# Varying an antibody against the MerR helix-turn-helix domain

The starting design was an antibody Fv aimed at the helix-turn-helix domain of MerR, the mercuric resistance operon regulatory protein of Shigella flexneri.

Target: NLTIGVFAKAAGVNVETIRFYQRKGLLREPDKPYGSIRRYGEADVVRVKFVKSAQRLGFSLDEIAELLRL

Starting design: VH: QVQLVQSGAEVKKPGASVKVSCKAFGYTFTDYFIHWVRQAPGQGLEWVGWILSKSGRTNYAQKFQGRVTMTRDTSISTAYMELSRLRSDDTAVYYCARSKGPFFALDIWGQGTMVTVSS VL: DIQMTQSPSSVSASVGDRVTIACRASESIYIALNWYQQRPGKAPQLLIYAASTLQSGVPSRFSGSGSGTDFTLTINSLQPEDFATYYCQQGKGTTLTFGGGTKLEIK

The two are predicted to dock like this:
């Protein structure tokens, strides 16, 4: 239940990286309840950590996107 | 039905190699990691490594670096694990199992392949 | 590597009992924690993933909780088929580690 800034800090990336991953389909963009702000959970942190770890292993973002599809 | 079917039991002498196969049925093989997990008699589960079925990229537990090779053949939906320079303490059941990221939940397991290393 | 410690290593219980099994990670794994049941002579089966999500087909008497480093598997109203060994497993990043297992035996 984190705001985007707190989420980015917890995941060890900046907010621009979060938005970049969202544009690339690697990370969900949570619903925005009327009159409220978007919230992120621990599952989102785990997903970002996976993306970063896979990138360090040399995976392209396209390869990572395929690994995340269900 | 989604399943993983492994090759039969093997008996090997110390110093030999073994290659175990794991054939996938009922799902798109290239969408998943295939993990290998072993269990020595009376012991717990030990992760050996994974292979990404699509690309063939691998990641091995440090304990097995230099002795294990994981490969796959996407045309027959089959993954392989080869373990070389076998020792008696490699005696175990070797399982294959599939997962997606990011949680690496192993939702489907093969039946296991017993590998016995004895002189 | 992330170390996973399970406790207890074994537990004796009766049908109908409530049993709790603990799993501790050496560093935060957030909710990247999965639980497995292994009956004698069989492959493990996934029970719970992402700390608390029940796998399809798993009875509701099983539940998982926790985040960070401390996790719990609870079995409410133990049934005869639940006597097995239970393993936790972390899935943070790109490696996996299993706990040492908890054997649940008939009292």
């Amino acid at each position: 239940n984190l705001t985007i800034g707190v989420f980015a800090k917890a995941a060890g990336v900046n907010v621009e990286t979060i938005r970049f991953y969202q544009r690339k389909g690697l990370l969900r963009e949570p619903d925005k309840p009327y009159g409220s702000i978007r919230r992120y959970g621990e599952a989102d942190v785990v997903r970002v950590k996976f993306v970063k770890s896979a990138q360090r292993l040399g995976f392209s973002l396209d390869e990572i996107a395929e690994l995340l599809r269900l | 039905q989604v399943q993983l079917v492994q090759s039969g039991a093997e008996v090997k002498k110390p110093g030999a190699s073994v290659k175990v196969s794991c054939k996938a049925f009922g799902y798109t093989f290239t969408d998943y990691f295939i993990h290998w997990v072993r269990q020595a008699p009376g012991q717990g589960l030990e992760w050996v490594g994974w292979i990404l079925s699509k690309s063939g990229r691998t990641n091995y537990a440090q304990k097995f670096q230099g002795r294990v090779t994981m490969t796959r053949d996407t045309s027959i939906s089959t993954a392989y694990m080869e373990l070389s320079r076998l020792r008696s303490d490699d005696t175990a059941v070797y399982y294959c199992a599939r997962s997606k990221g990011p949680f690496f939940a192993l939702d489907i397991w093969g039946q296991g392949t017993m590998v016995t290393v004895s002189s | 590597d992330i170390q996973m410690t399970q406790s207890p290593s074994s537990v004796s219980a009766s049908v109908g009992d409530r049993v709790t099994i603990a799993c501790r990670a050496s560093e935060s794994i957030y909710i990247a924690l999965n639980w497995y049941q292994q009956r004698p002579g069989k492959a493990p089966q996934l029970l719970i993933y992402a700390a608390s999500t029940l796998q399809s087909g798993v009875p509701s008497r099983f539940s998982g909780s926790g985040s960070g480093t401390d996790f719990t598997l609870t079995i409410n109203s133990l049934q005869p088929e639940d006597f097995a060994t239970y393993y936790c497993q972390q899935g943070k990043g790109t490696t996996l580690t299993f706990g040492g297992g908890t054997k649940l035996e008939i009292k």

Every structure and outcome here was computed, and none was measured in an assay. Residues are numbered sequentially along each chain, not by an antibody scheme.

The Fv sat on a mostly helical surface. Heavy Phe33, Trp50 and Leu52 covered a hydrophobic patch formed by target Phe50, Leu57, Phe59 and Leu67, while heavy Lys54 and Arg57 paired with target Glu66 and Glu63. Heavy Pro102, Phe103 and Phe104, in CDR-H3, lay along the helix carrying target Val46 and Phe50. The light chain met the target between Glu42 and Leu57.

Each candidate was made from, and compared with, the best design so far, called the baseline.

## Heavy L52S

Heavy Leu52, in CDR-H2, rested against target Phe59 and Leu67. Checked in silico, its change to serine looked like a large downgrade in predicted binding. No reliable pose emerged, so the new contacts were unknown. A small, polar side chain probably could not cover these hydrophobic residues.

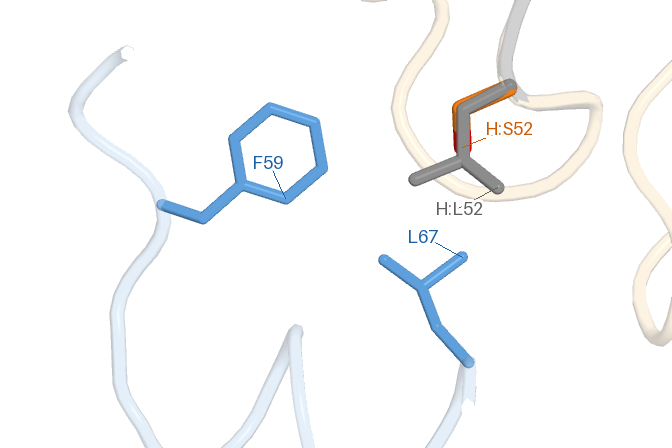
Heavy L52S laid onto the baseline pose, with the old side chain in gray, the new one in orange, and target Phe59 and Leu67 in blue. Each close-up shows one of several predicted models, with close polar atoms joined by dashes; only those that persist from model to model count as bonds in the text.

## Heavy K54R

Heavy Lys54, in the same loop, lay against target Glu66 and formed a salt bridge with it. What arginine did to predicted binding was leave it about as it was. Arg54 only grazed Glu66, which suggested that the original salt bridge had contributed little.

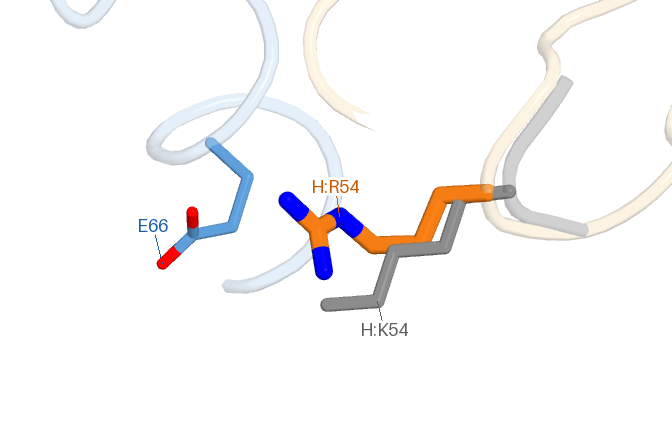
Heavy K54R beside target Glu66.

## Heavy P102A

Heavy Pro102 touched target Val46, Arg47 and Phe50. The alanine variant was predicted to bind about as strongly as the baseline. Ala102 kept only Phe50, and heavy Lys54 lost its packing against target Glu66. The proline ring seemed dispensable.

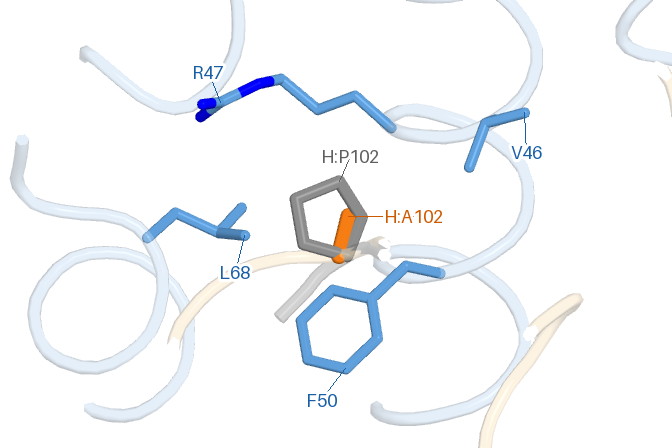
Heavy P102A with target Val46, Arg47, Phe50 and Leu68.

## Heavy N59H

Heavy Asn59, in CDR-H2, scarcely reached target Leu57. Once modelled, the change to histidine looked like a wash. His59 did settle against Leu57, but heavy Trp50 already covered that residue, perhaps leaving little to gain.

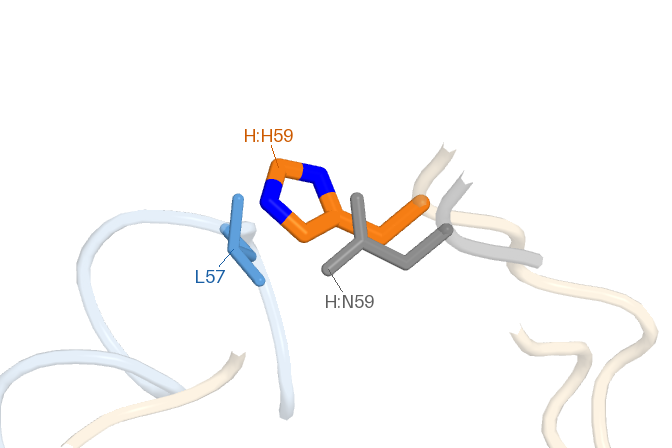
Heavy N59H beside target Leu57.

## Heavy L52Y

This candidate put tyrosine in place of heavy Leu52, over target Phe59 and Leu67. The effect on predicted binding was to strengthen it greatly, and the candidate became the baseline.

Tyr52 kept both contacts and added target Glu63. Nearby, heavy Phe33 gained target Phe59, and heavy Asp31 came against target Glu66 despite their like charges. Heavy Lys54 lost its packing and salt bridge with Glu66, and heavy Lys100 left target Leu70. The broad aromatic ring probably filled the patch better than leucine, enough to outweigh those losses.

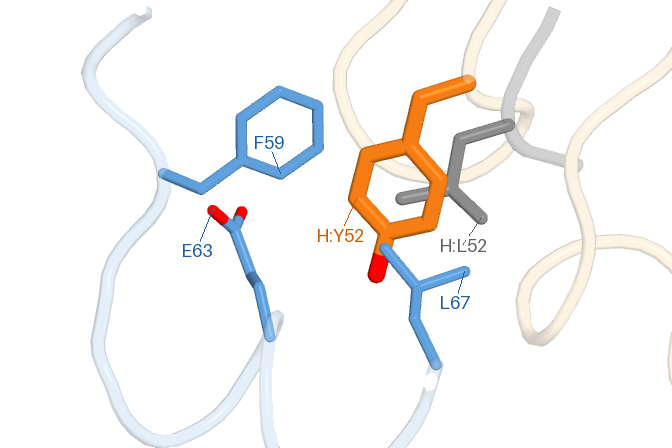
Heavy L52Y with target Phe59, Glu63 and Leu67.

## Heavy Y52G

Heavy Tyr52, now spanning target Phe59, Glu63 and Leu67, was changed to glycine. The variant was expected to bind far less strongly, and it could not be placed on the target with confidence. Taken with serine, leucine and tyrosine, this suggested that the position needed a large side chain with ample nonpolar surface.

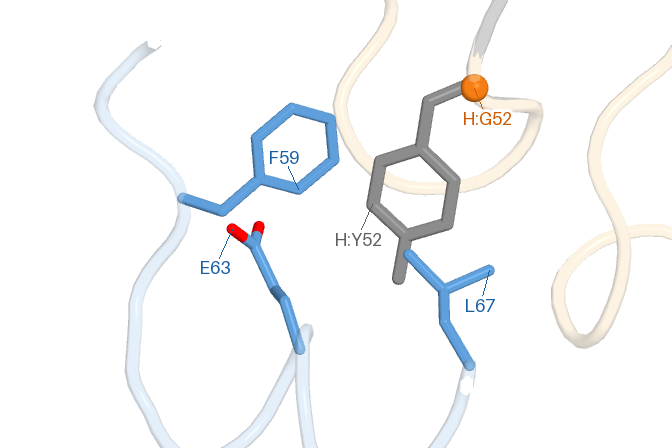
Heavy Y52G laid onto the baseline pose, with target Phe59, Glu63 and Leu67.

## Light A32L

Light Ala32, in CDR-L1, sat against target Val46. In silico, leucine here looked like a large downgrade in predicted binding.

Leu32 still touched Val46, but heavy Phe33 lost target Phe50, heavy Tyr52 lost target Glu63, and heavy Asp31 lost its packing on target Glu66. Heavy Lys54 regained its salt bridge. The bulkier residue probably acted as a wedge in a tight space and shifted the heavy chain's fit.

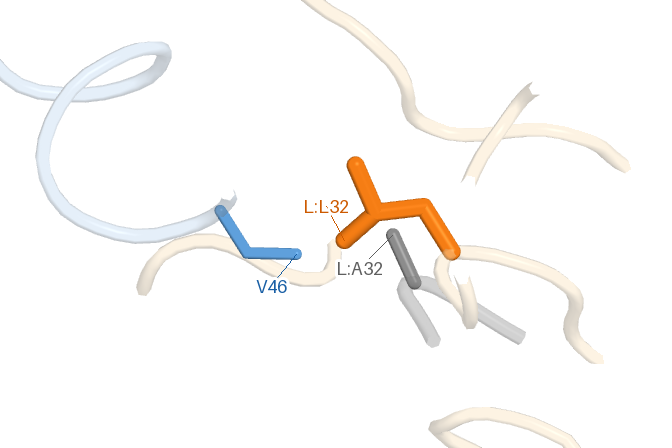
Light A32L beside target Val46.

## Light I31T

Neighbouring light Ile31 contacted target Glu42 and Ala43. What threonine did to computed binding was leave it roughly unchanged. Thr31 merely brushed those residues and target Val46, and heavy Arg57 lost a hydrogen bond to the backbone of target Gly58. Close packing at this position appeared to matter little.

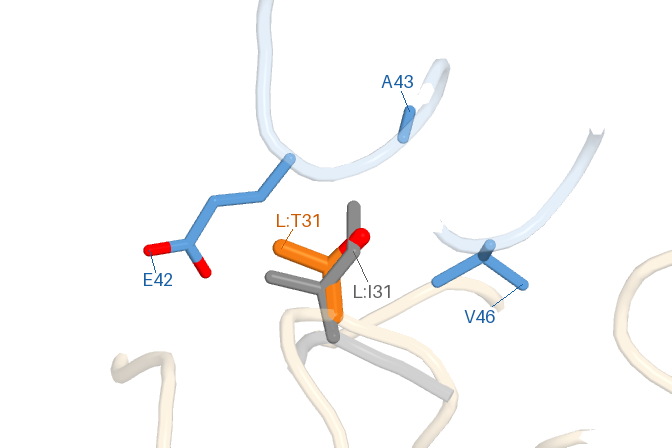
Light I31T with target Glu42, Ala43 and Val46.

## Heavy K100L

In the Tyr52 baseline, heavy Lys100 of CDR-H3 formed a salt bridge with target Glu66, hydrogen-bonded to the backbone of target Glu66 and Arg69, and lay against target Leu67 and Arg69. The leucine variant was predicted to bind less strongly.

Leu100 kept only Leu67. Heavy Lys54 took up a salt bridge with Glu66, while heavy Asp31 stopped packing there. Leucine could mimic lysine's hydrocarbon stem but not its charged tip, which likely explained the decline.

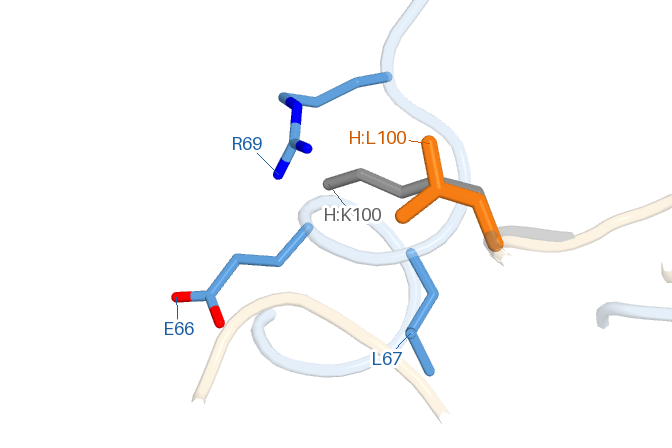
Heavy K100L with target Glu66, Leu67 and Arg69.

## Heavy K100I

The same heavy Lys100, with its polar links to target Glu66 and Arg69, was next changed to isoleucine. When modelled, this looked like a downgrade. Ile100 touched target Leu67 and Leu70, and heavy Lys54 and Asp31 responded as they had with leucine. Nonpolar contact apparently could not replace the bonds made by lysine's amino group.

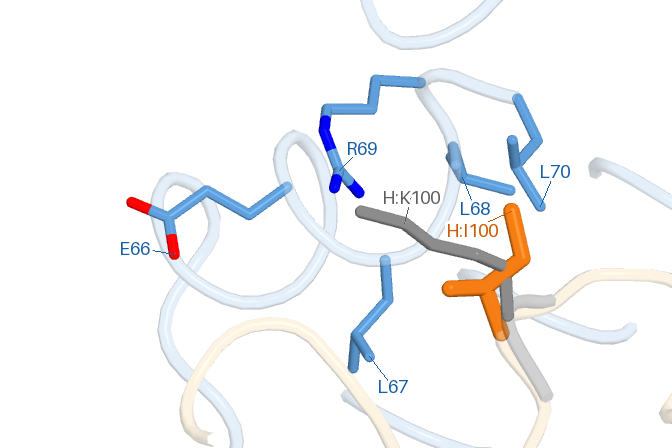
Heavy K100I with target Glu66, Leu67, Leu68, Arg69 and Leu70.

## Heavy F104W

Heavy Phe104 leaned on target Phe50. What tryptophan did to predicted binding was weaken it.

Trp104 still met Phe50, but heavy Phe33 no longer did. Heavy Lys100 gained target Leu70 and lost its salt bridge with target Glu66, where heavy Asp31 also lost its packing. The larger ring may have crowded its neighbours without reaching anything new.

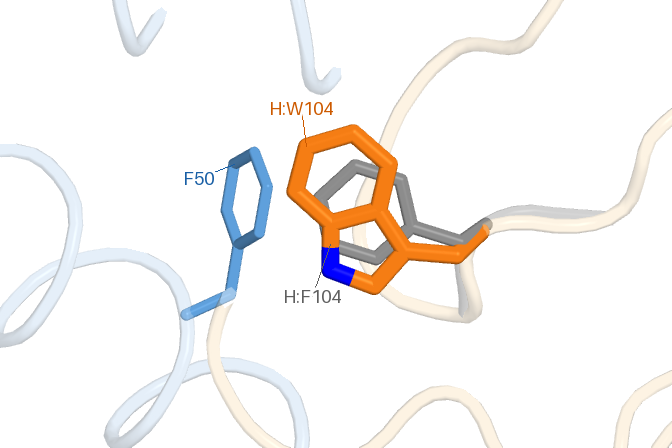
Heavy F104W beside target Phe50.

## Light K92L

Light Lys92, in CDR-L3, lay against target Lys49. The leucine variant was predicted to bind more strongly and became the baseline, with heavy Tyr52 retained.

Leu92 kept the Lys49 contact and added target Val46. The gain plausibly came from covering a hydrophobic residue, from removing a positive charge beside another, or from both.

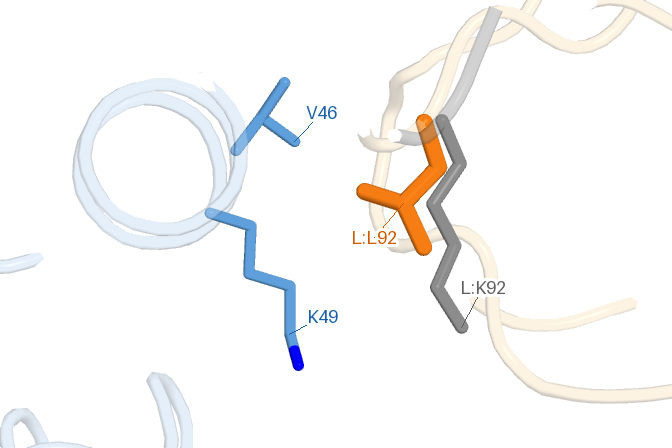
Light K92L with target Val46 and Lys49.

## Heavy N59F

Heavy Asn59, still only grazing target Leu57, was changed to phenylalanine. Checked computationally, this looked like a wash. The new ring made contact with Leu57, as histidine had, again suggesting that extra packing here was worth little.

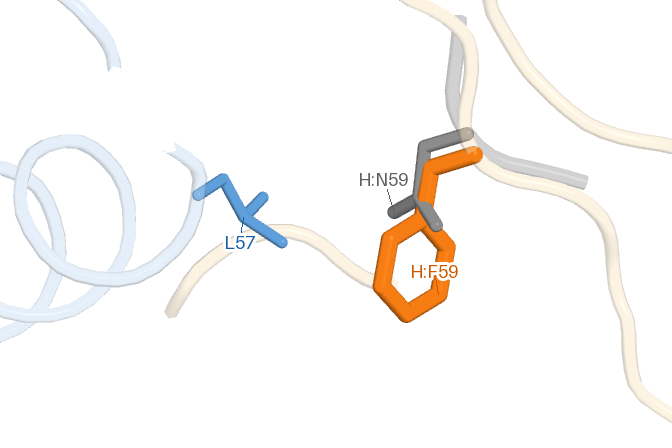
Heavy N59F beside target Leu57.

## Light G93Y

Light Gly93, in CDR-L3, made only faint contact with target Lys49, Phe50 and Ser53. Changing it to tyrosine left predicted binding about where it was. Tyr93 rested on Lys49, so there seemed to be room for a ring but no pocket to reward it.

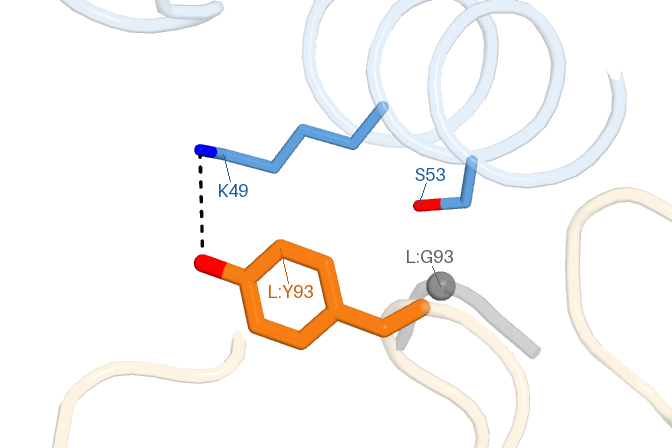
Light G93Y with target Lys49 and Ser53.

## Heavy G101M

Heavy Gly101, in CDR-H3, shared a backbone-to-backbone hydrogen bond with target Leu67. The methionine variant was expected to bind less strongly.

Met101 touched target Phe50, and the hydrogen bond was gone. Heavy Tyr52 lost target Glu63, and heavy Asp31 moved off target Glu66. New contacts from heavy Asn59 to target Leu57 and from light Thr94 to target Phe50 did not compensate. Having no side chain probably let glycine bring the loop close to the target's backbone.

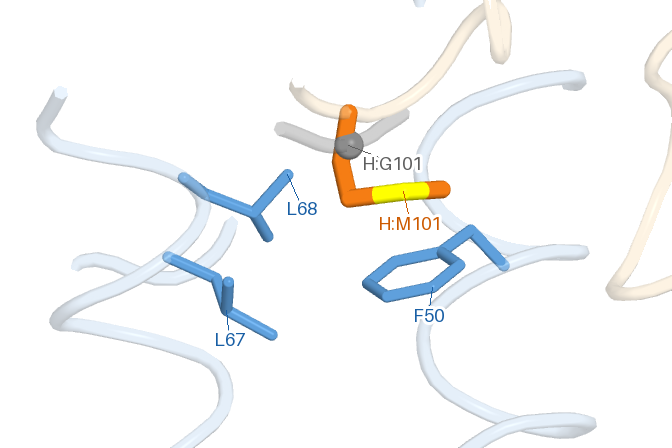
Heavy G101M with target Phe50, Leu67 and Leu68.

## Heavy R57L

Heavy Arg57, in CDR-H2, lay along target Leu57, Gly58 and Phe59 and hydrogen-bonded to the backbone of the first two. In the prediction, the change to leucine looked like a wash. The new side chain lost the hydrogen bonds but still touched target Leu57 and Phe59, so nonpolar packing may have been enough here.

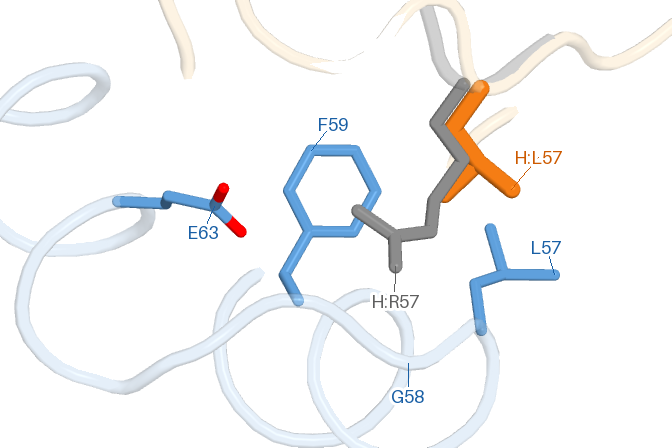
Heavy R57L with target Leu57, Gly58, Phe59 and Glu63.

## The final design

The best design carried heavy L52Y + light K92L. It was predicted to bind far more strongly than the start, and its interface was modelled with confidence.

Final design: VH: QVQLVQSGAEVKKPGASVKVSCKAFGYTFTDYFIHWVRQAPGQGLEWVGWIYSKSGRTNYAQKFQGRVTMTRDTSISTAYMELSRLRSDDTAVYYCARSKGPFFALDIWGQGTMVTVSS VL: DIQMTQSPSSVSASVGDRVTIACRASESIYIALNWYQQRPGKAPQLLIYAASTLQSGVPSRFSGSGSGTDFTLTINSLQPEDFATYYCQQGLGTTLTFGGGTKLEIK

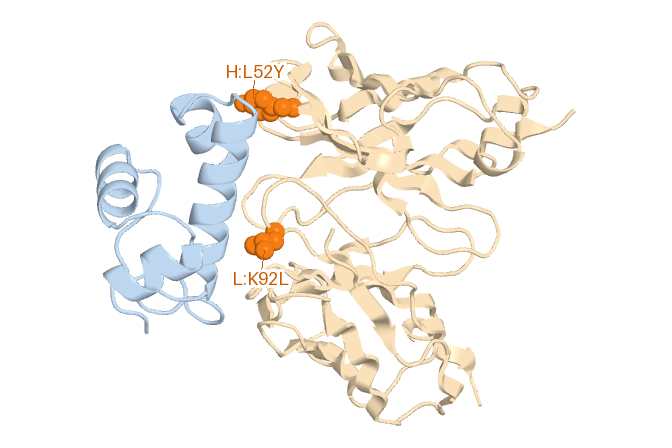
The final complex, with the target in pale blue, the binder in pale orange, and the side chains of heavy L52Y + light K92L as orange spheres.

## What this target wants from a binder

The predictions favored a large aromatic residue, tyrosine, at heavy 52, joining heavy Phe33 and Trp50 over the patch around target Phe59 and Leu67. They also preferred leucine to lysine at light 92, beside target Val46 and Lys49. In CDR-H3 they favored keeping Lys100 for its salt bridge and hydrogen bonds, Gly101 for its backbone contact, and Phe104 against target Phe50. Light 32 did better as a small alanine against target Val46.

The changes to avoid were very small residues at heavy 52, aliphatic replacements at heavy 100, and added bulk at light 32, heavy 101 or heavy 104. Heavy 54, 57, 59 and 102 and light 31 and 93 tolerated the changes tried but gained nothing clear from them, even where a new side chain made closer contact with the target.